Redesigning a minibinder against the transcription factor MBF1

The starting design is a 72-residue minibinder whose three helices lie against MBF1, a transcription factor from Gammaproteobacteria. All structures and effects described here come from computation, and none has been measured in an experiment.

Target sequence: MKTRHVTLSPRTSLSLRLFAGLIEEGRLRKGWTRDELAERVGVGVVTIRQVAKGSPRVAIGTYFEAATLVGVSLFSDDLDTLRREHDTQRERLTLLPKRASRQHDEPIDDDF

Starting binder sequence: SFEDLSEEEKAWYIFLEFVETLVDEIEKFKRENGREPSEDELFDIIVYVSKKLIEKFGKAAIDAFKEYVRSQ

In silico complex, binder last:
Amino acid sequence: MKTRHVTLSPRTSLSLRLFAGLIEEGRLRKGWTRDELAERVGVGVVTIRQVAKGSPRVAIGTYFEAATLVGVSLFSDDLDTLRREHDTQRERLTLLPKRASRQHDEPIDDDF
Amino acid sequence: SFEDLSEEEKAWYIFLEFVETLVDEIEKFKRENGREPSEDELFDIIVYVSKKLIEKFGKAAIDAFKEYVRSQ
Repeated sequence: MKTRHVTLSPRTSLSLRLFAGLIEEGRLRKGWTRDELAERVGVGVVTIRQVAKGSPRVAIGTYFEAATLVGVSLFSDDLDTLRREHDTQRERLTLLPKRASRQHDEPIDDDF
Repeated sequence: SFEDLSEEEKAWYIFLEFVETLVDEIEKFKRENGREPSEDELFDIIVYVSKKLIEKFGKAAIDAFKEYVRSQ
């Protein structure tokens, strides 16, 4: 039996594992389980576990989609659009009121 | 040379170059600042690395890479 093994240089292998760490951090920042990320990517959770390990046997498309979904991949169609989306998300969560009315002032409870 | 590679080989070459360049820039940030980059700083690094690779490979090659990757 012939077995093929993808062999990366030590530097490339380390880099891929560190990249996998960025994807994991992005997933956690989104509050997603690996099952939820797998569903969004369209793969089985076993595949997402291999992404988390930095496996070179995972298809590039799986890496790219997972990274994009968690905000790490930026070969999008428009980097300026991606930047604005990132800034808008941050403004919603930290700087601007949520879309719902800001009514956590105490005096409002008796109006109507 | 890069021009002689198959479409799959080109895609792997570009992907690994992106990964290696990104990691190198993050490690440089850590050396210079003594800490991990913040989320905003990481985002800025990713944009910078993306622009460097577009400059290195050209927009046509990056567009072909993205098309190949999405077709998998």

On the binder's first helix, F15 nestles among target L16, F19, I60 and Y63, while E20 and D24 form salt bridges with target R11. Acidic residues on the second helix pair with target R29, R83 and R90, and F65 on the third rests against target I60, F64 and F75. Side chains from all three helices gather around target F75, which lies in a loop. Each variant is compared with the parent sequence, meaning the best design up to that point.

1. What does E27Q/S50R do? Prediction: The variant scores about level with the parent sequence, which is kept. Position 27, on the first helix, only grazes target L18 with either side chain. On the second helix, arginine at 50 stays against target F75 but exchanges target L74 for L79. The binder shifts, making some contacts and breaking others, and these changes may cancel out.

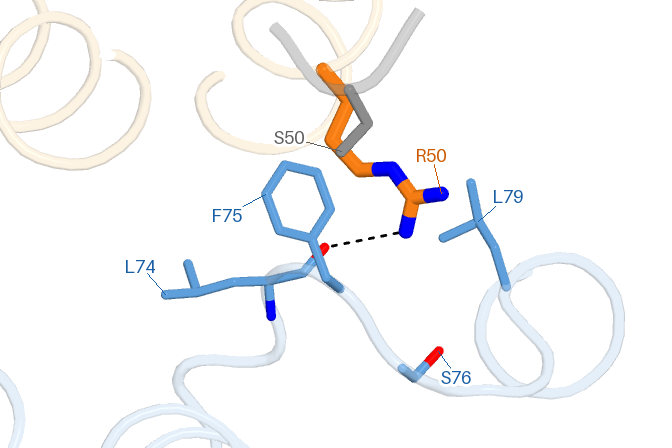
S50R beside target L74, F75, S76 and L79, with the old side chain gray, the new one orange and target residues blue. Here and below, any dashes link polar atoms that lie close in one sampled model; the description keeps to bonds found in a majority of the models.

2. How does E20A/I62F fare? Prediction: It scores below the parent sequence and is dropped. Alanine at 20 lacks the carboxylate that forms a salt bridge with target R11 and a hydrogen bond to target T12. Phenylalanine at 62, on the third helix, still meets target F75, but binder F18, L22 and L53 lose packing contacts. Either the missing polar bonds or the added bulk could be responsible.

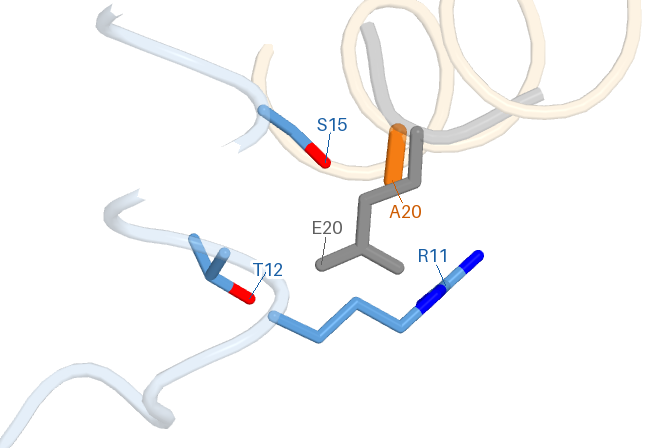
E20A with target R11, T12 and S15.

3. What follows from Q72Y, at the binder's C-terminus? Prediction: There is no clear change, and the parent sequence stands. Glutamine brushes target G61, and tyrosine only skims target A59 and G61, so the ring seems to find little to hold. The binder also moves, and its D40 loses a hydrogen bond to target H86.

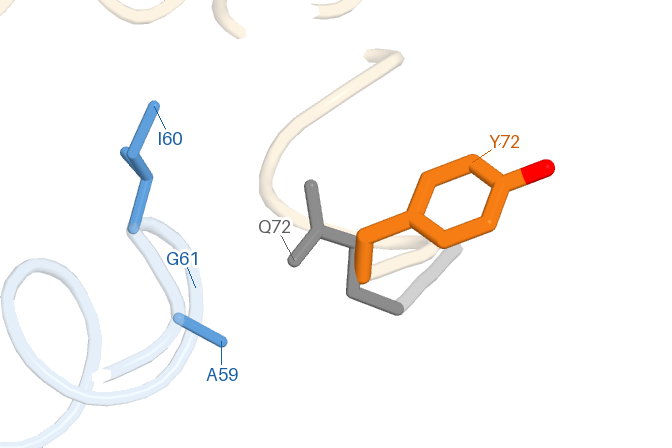
Q72Y near target A59, I60 and G61.

4. What happens with Y13K/I54K? Prediction: This variant scores above the parent sequence and takes its place. Position 13, on the first helix, has no lasting target contact before or after. On the second helix, I54 hardly reaches target L79, whereas lysine lies against target F75 and hydrogen-bonds to the backbone of target S76. A long chain with a polar tip plausibly suits this loop, though neither replacement is tested alone.

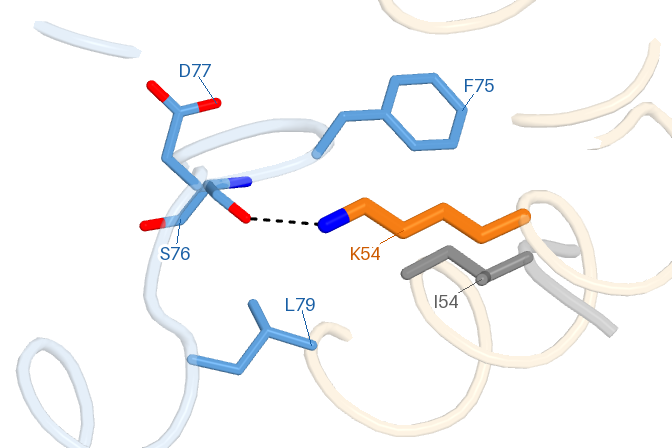
I54K alongside target F75, S76, D77 and L79.

5. Where does I14S/I62L land? Prediction: It scores below the parent sequence, so both isoleucines stay. On the first helix, I14 presses against target F75, which the small, polar serine scarcely reaches. Leucine at 62 keeps its contact with that ring, while binder E39 and D40 lose salt bridges to target R29 and R90. Thinner cover around target F75 is a possible cause, but the two replacements cannot be separated.

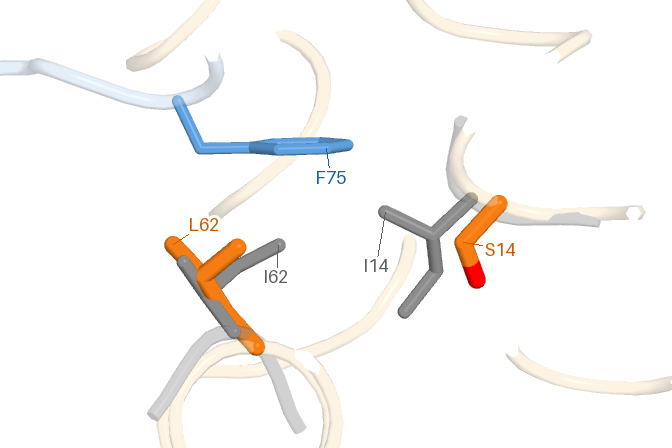
I14S and I62L around target F75.

6. What is the effect of W12M? Prediction: The replacement scores above the parent sequence and is carried forward. Methionine keeps this first-helix position against target I60 and also reaches target M1, as binder F15 now does, although binder K54 slips off target F75. A flexible hydrophobic chain may fit here more easily than a broad, rigid ring.

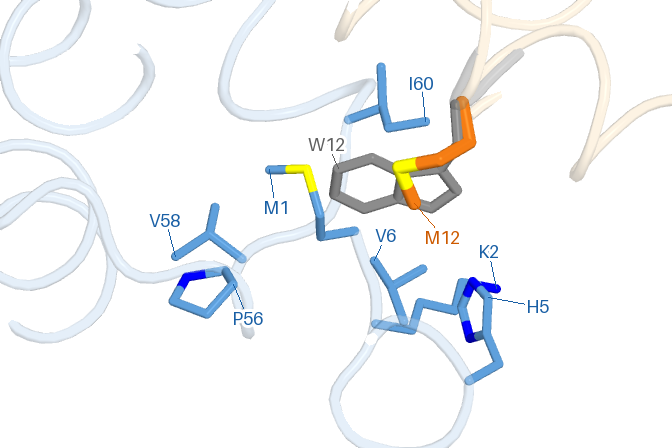
W12M among target residues including M1, V6, V58 and I60.

7. How does V69A compare? Prediction: Alanine scores above valine and joins the parent sequence. On the third helix, V69 touches target I60 and F64, while alanine touches only target F64. Binder S50 gains a hydrogen bond to the backbone of target F75 and binder Q72 settles against target G61, though binder F15 leaves target M1. The smaller side chain may let the helix seat more closely.

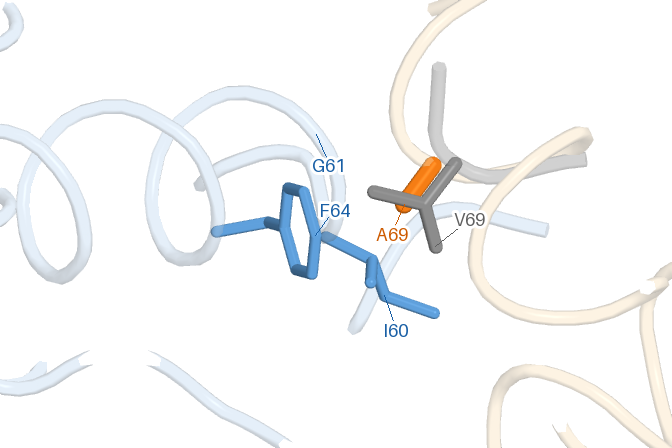
V69A facing target I60, G61 and F64.

8. What comes of L42M? Prediction: The two designs score about the same, and leucine is retained. L42, on the second helix, makes no consistent contact, and methionine only just reaches target L22. The position appears peripheral to the interface.

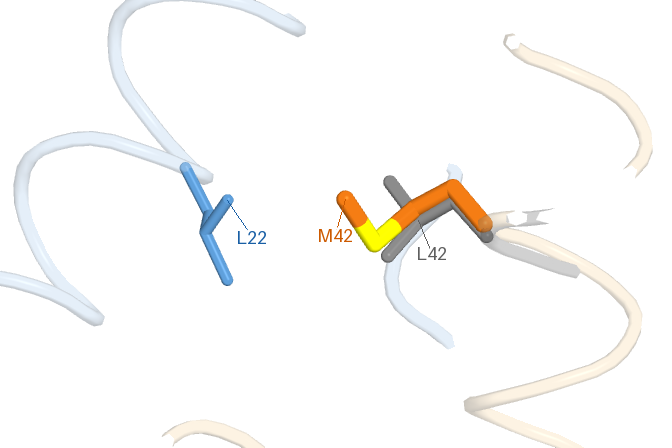
L42M near target L22, with the old binder superimposed on the new pose.

9. What does K66R/R70Y do on the third helix? Prediction: The pair scores far below the parent sequence and is discarded. Arginine at 66 keeps the salt bridge to target D77 and hydrogen-bonds to the backbone of target F75, but gives up lysine's packing against target F64 and F75. Position 70 rests on target F64 either way. These modest differences do not explain so large a fall.

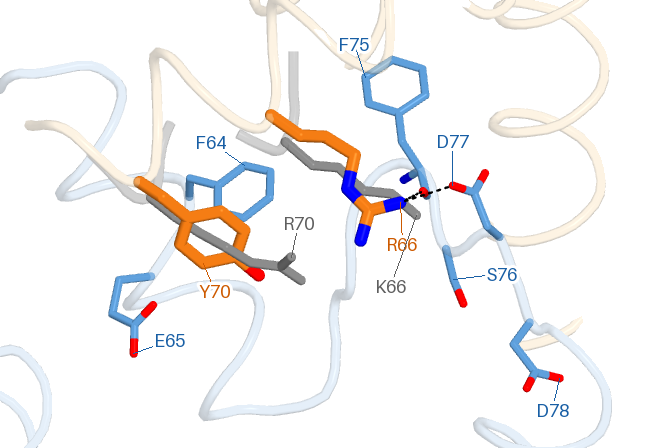
K66R and R70Y with target F64, E65 and F75 through D78.

10. How does the design respond to F15T? Prediction: It scores far below the parent sequence, and phenylalanine stays. The F15 ring fills a hydrophobic pocket lined by target L16, F19, I60, Y63 and L74. With threonine, the binder cannot be placed reliably, so its contacts are unknown. A short, partly polar side chain presumably leaves the pocket unfilled.

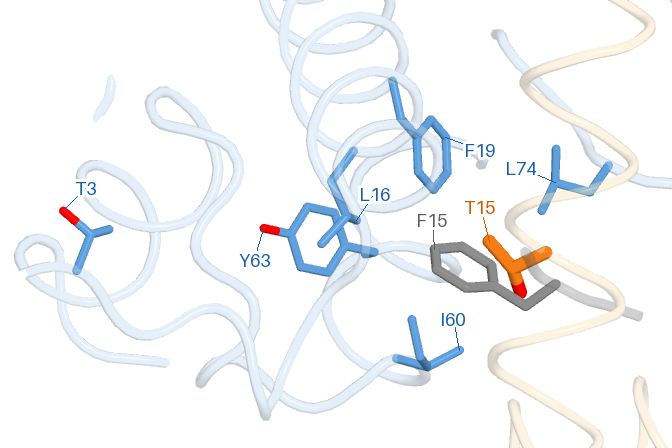
F15T with target residues including L16, F19, I60, Y63 and L74.

11. What about E20A/A69V? Prediction: This combination scores far below the parent sequence and is set aside. Alanine at 20 again forfeits the bonds to target R11 and T12. Valine at 69 regains target I60, but binder F65 loses that residue and binder Q72 leaves target G61. Undoing the helpful V69A probably accounts for some of the fall, and E20A may add to it.

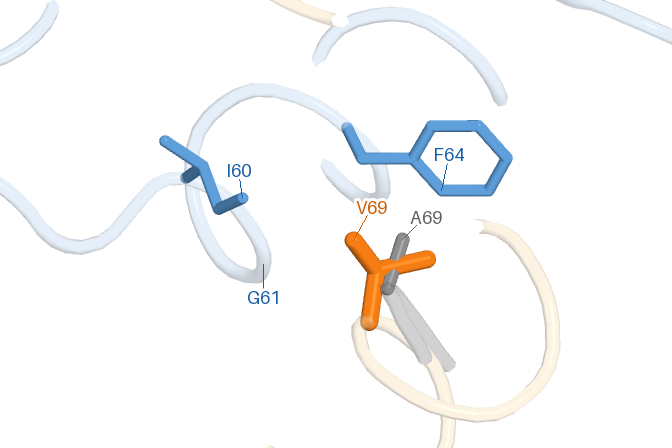
A69V next to target I60, G61 and F64.

12. Where does V47E/E67R fall in comparison? Prediction: It scores above the parent sequence, and both replacements are kept. On the second helix, V47 leans on target L79, whereas glutamate merely brushes target D80. Position 67, on the third helix, has no stable contact in either form. Binder K54 returns to target F75, and altered surface charge might help, but the contacts offer no clear explanation.

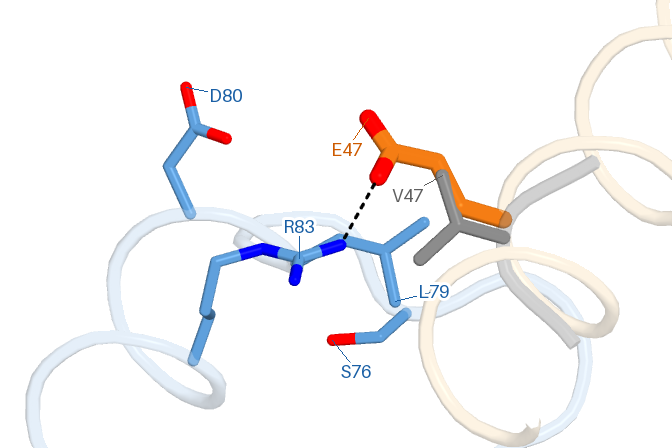
V47E near target S76, L79, D80 and R83.

13. What results from K66V? Prediction: The variant scores on a par with the parent sequence, which remains in place. Valine keeps the contact with target F64 but loses both the hydrogen bond to the backbone of target F75 and the salt bridge to target D77. Those bonds seem dispensable, perhaps because water competes for the same groups.

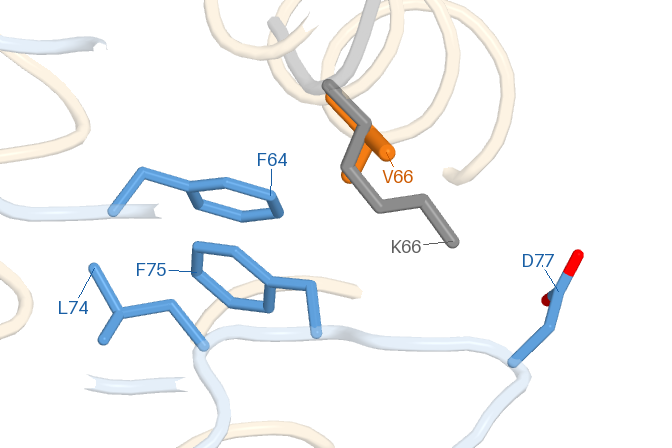
K66V with target F64, L74, F75 and D77.

14. How does K54R perform? Prediction: It scores roughly even with the parent sequence, so lysine stays. Both long, positive side chains lie against target F75. Arginine adds a hydrogen bond to that residue's backbone, while binder E39 loses its salt bridge to target R29, possibly an even trade.

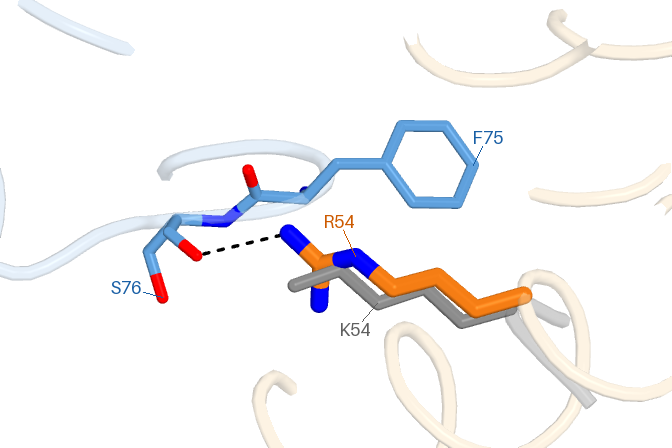
K54R beside target F75 and S76.

15. What happens with S50Q? Prediction: Glutamine scores far below the parent sequence's serine and is not adopted. Serine touches target F75 and hydrogen-bonds to its backbone. Glutamine keeps both interactions, adds hydrogen bonds to target S73 and S76, and reaches target L74. Other contacts appear elsewhere, although binder K54 loses target F75. The contacts do not account for the result, and size alone is doubtful because arginine is tolerated here in variant 1. More modelled bonds need not mean a better design.

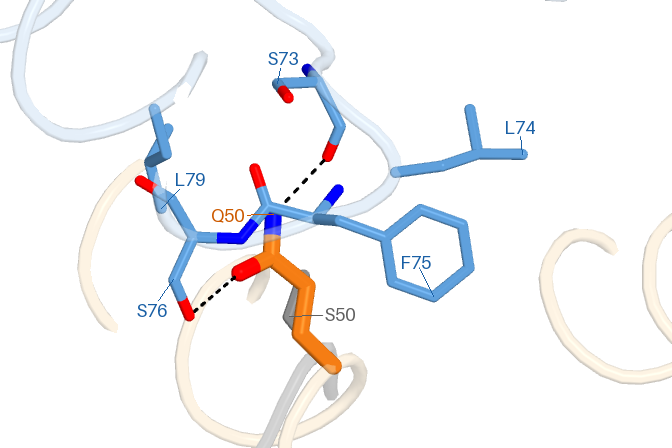
S50Q along target S73, L74, F75, S76 and L79.

16. What is the effect of M12I/F15V? Prediction: The variant scores far below the parent sequence and is rejected. Beforehand, M12 touches target I60 and F15 occupies its hydrophobic pocket. Afterwards, no dependable binding arrangement emerges. Given the result for F15T, losing the ring is the likely cause, though a contribution from M12I cannot be excluded.

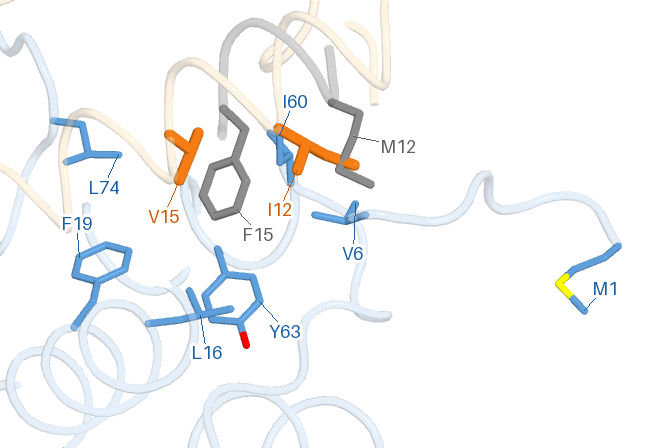
M12I and F15V with target residues including M1, L16, F19, I60 and Y63.

The best design overall is variant 12, which carries W12M/Y13K/V47E/I54K/E67R/V69A. It scores far above the starting design, and its interface is predicted with confidence.

Final binder sequence: SFEDLSEEEKAMKIFLEFVETLVDEIEKFKRENGREPSEDELFDIIEYVSKKLKEKFGKAAIDAFKRYARSQ

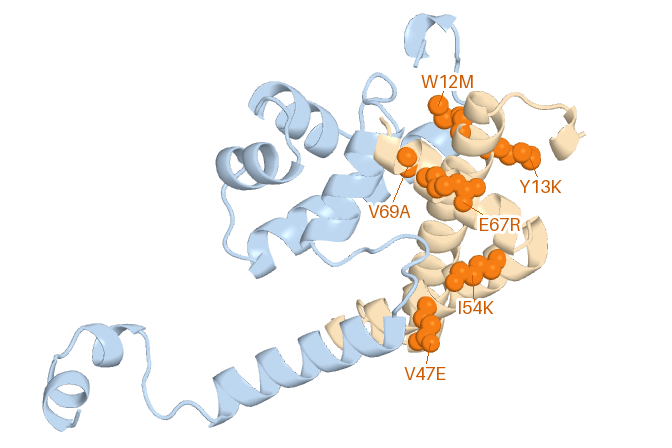
The final complex, with the target pale blue, the binder pale orange and side chains that differ from the start as orange spheres.

Against this target, the predictions favor a hydrophobic core with two centers. One is the aromatic ring of binder F15, set among target L16, F19, I60, Y63 and L74. The other is target F75, enclosed by binder I14, F18, L53, I62 and F65. Around these, they favor flexible methionine over tryptophan at binder position 12, alanine over valine at 69, and serine over glutamine at 50.

At the binder's polar edge, the predictions support glutamate at 20, facing target R11 and T12, and a long, positive side chain at 54, beside target F75. Both preferences rest on paired replacements, as does the case for binder K13, E47 and R67. The changes tried at binder positions 42 and 72 matter little, and the salt bridge to target D77 appears optional. The predictions argue most strongly against shrinking binder F15, introducing S50Q, or making the pairs K66R/R70Y and E20A/A69V.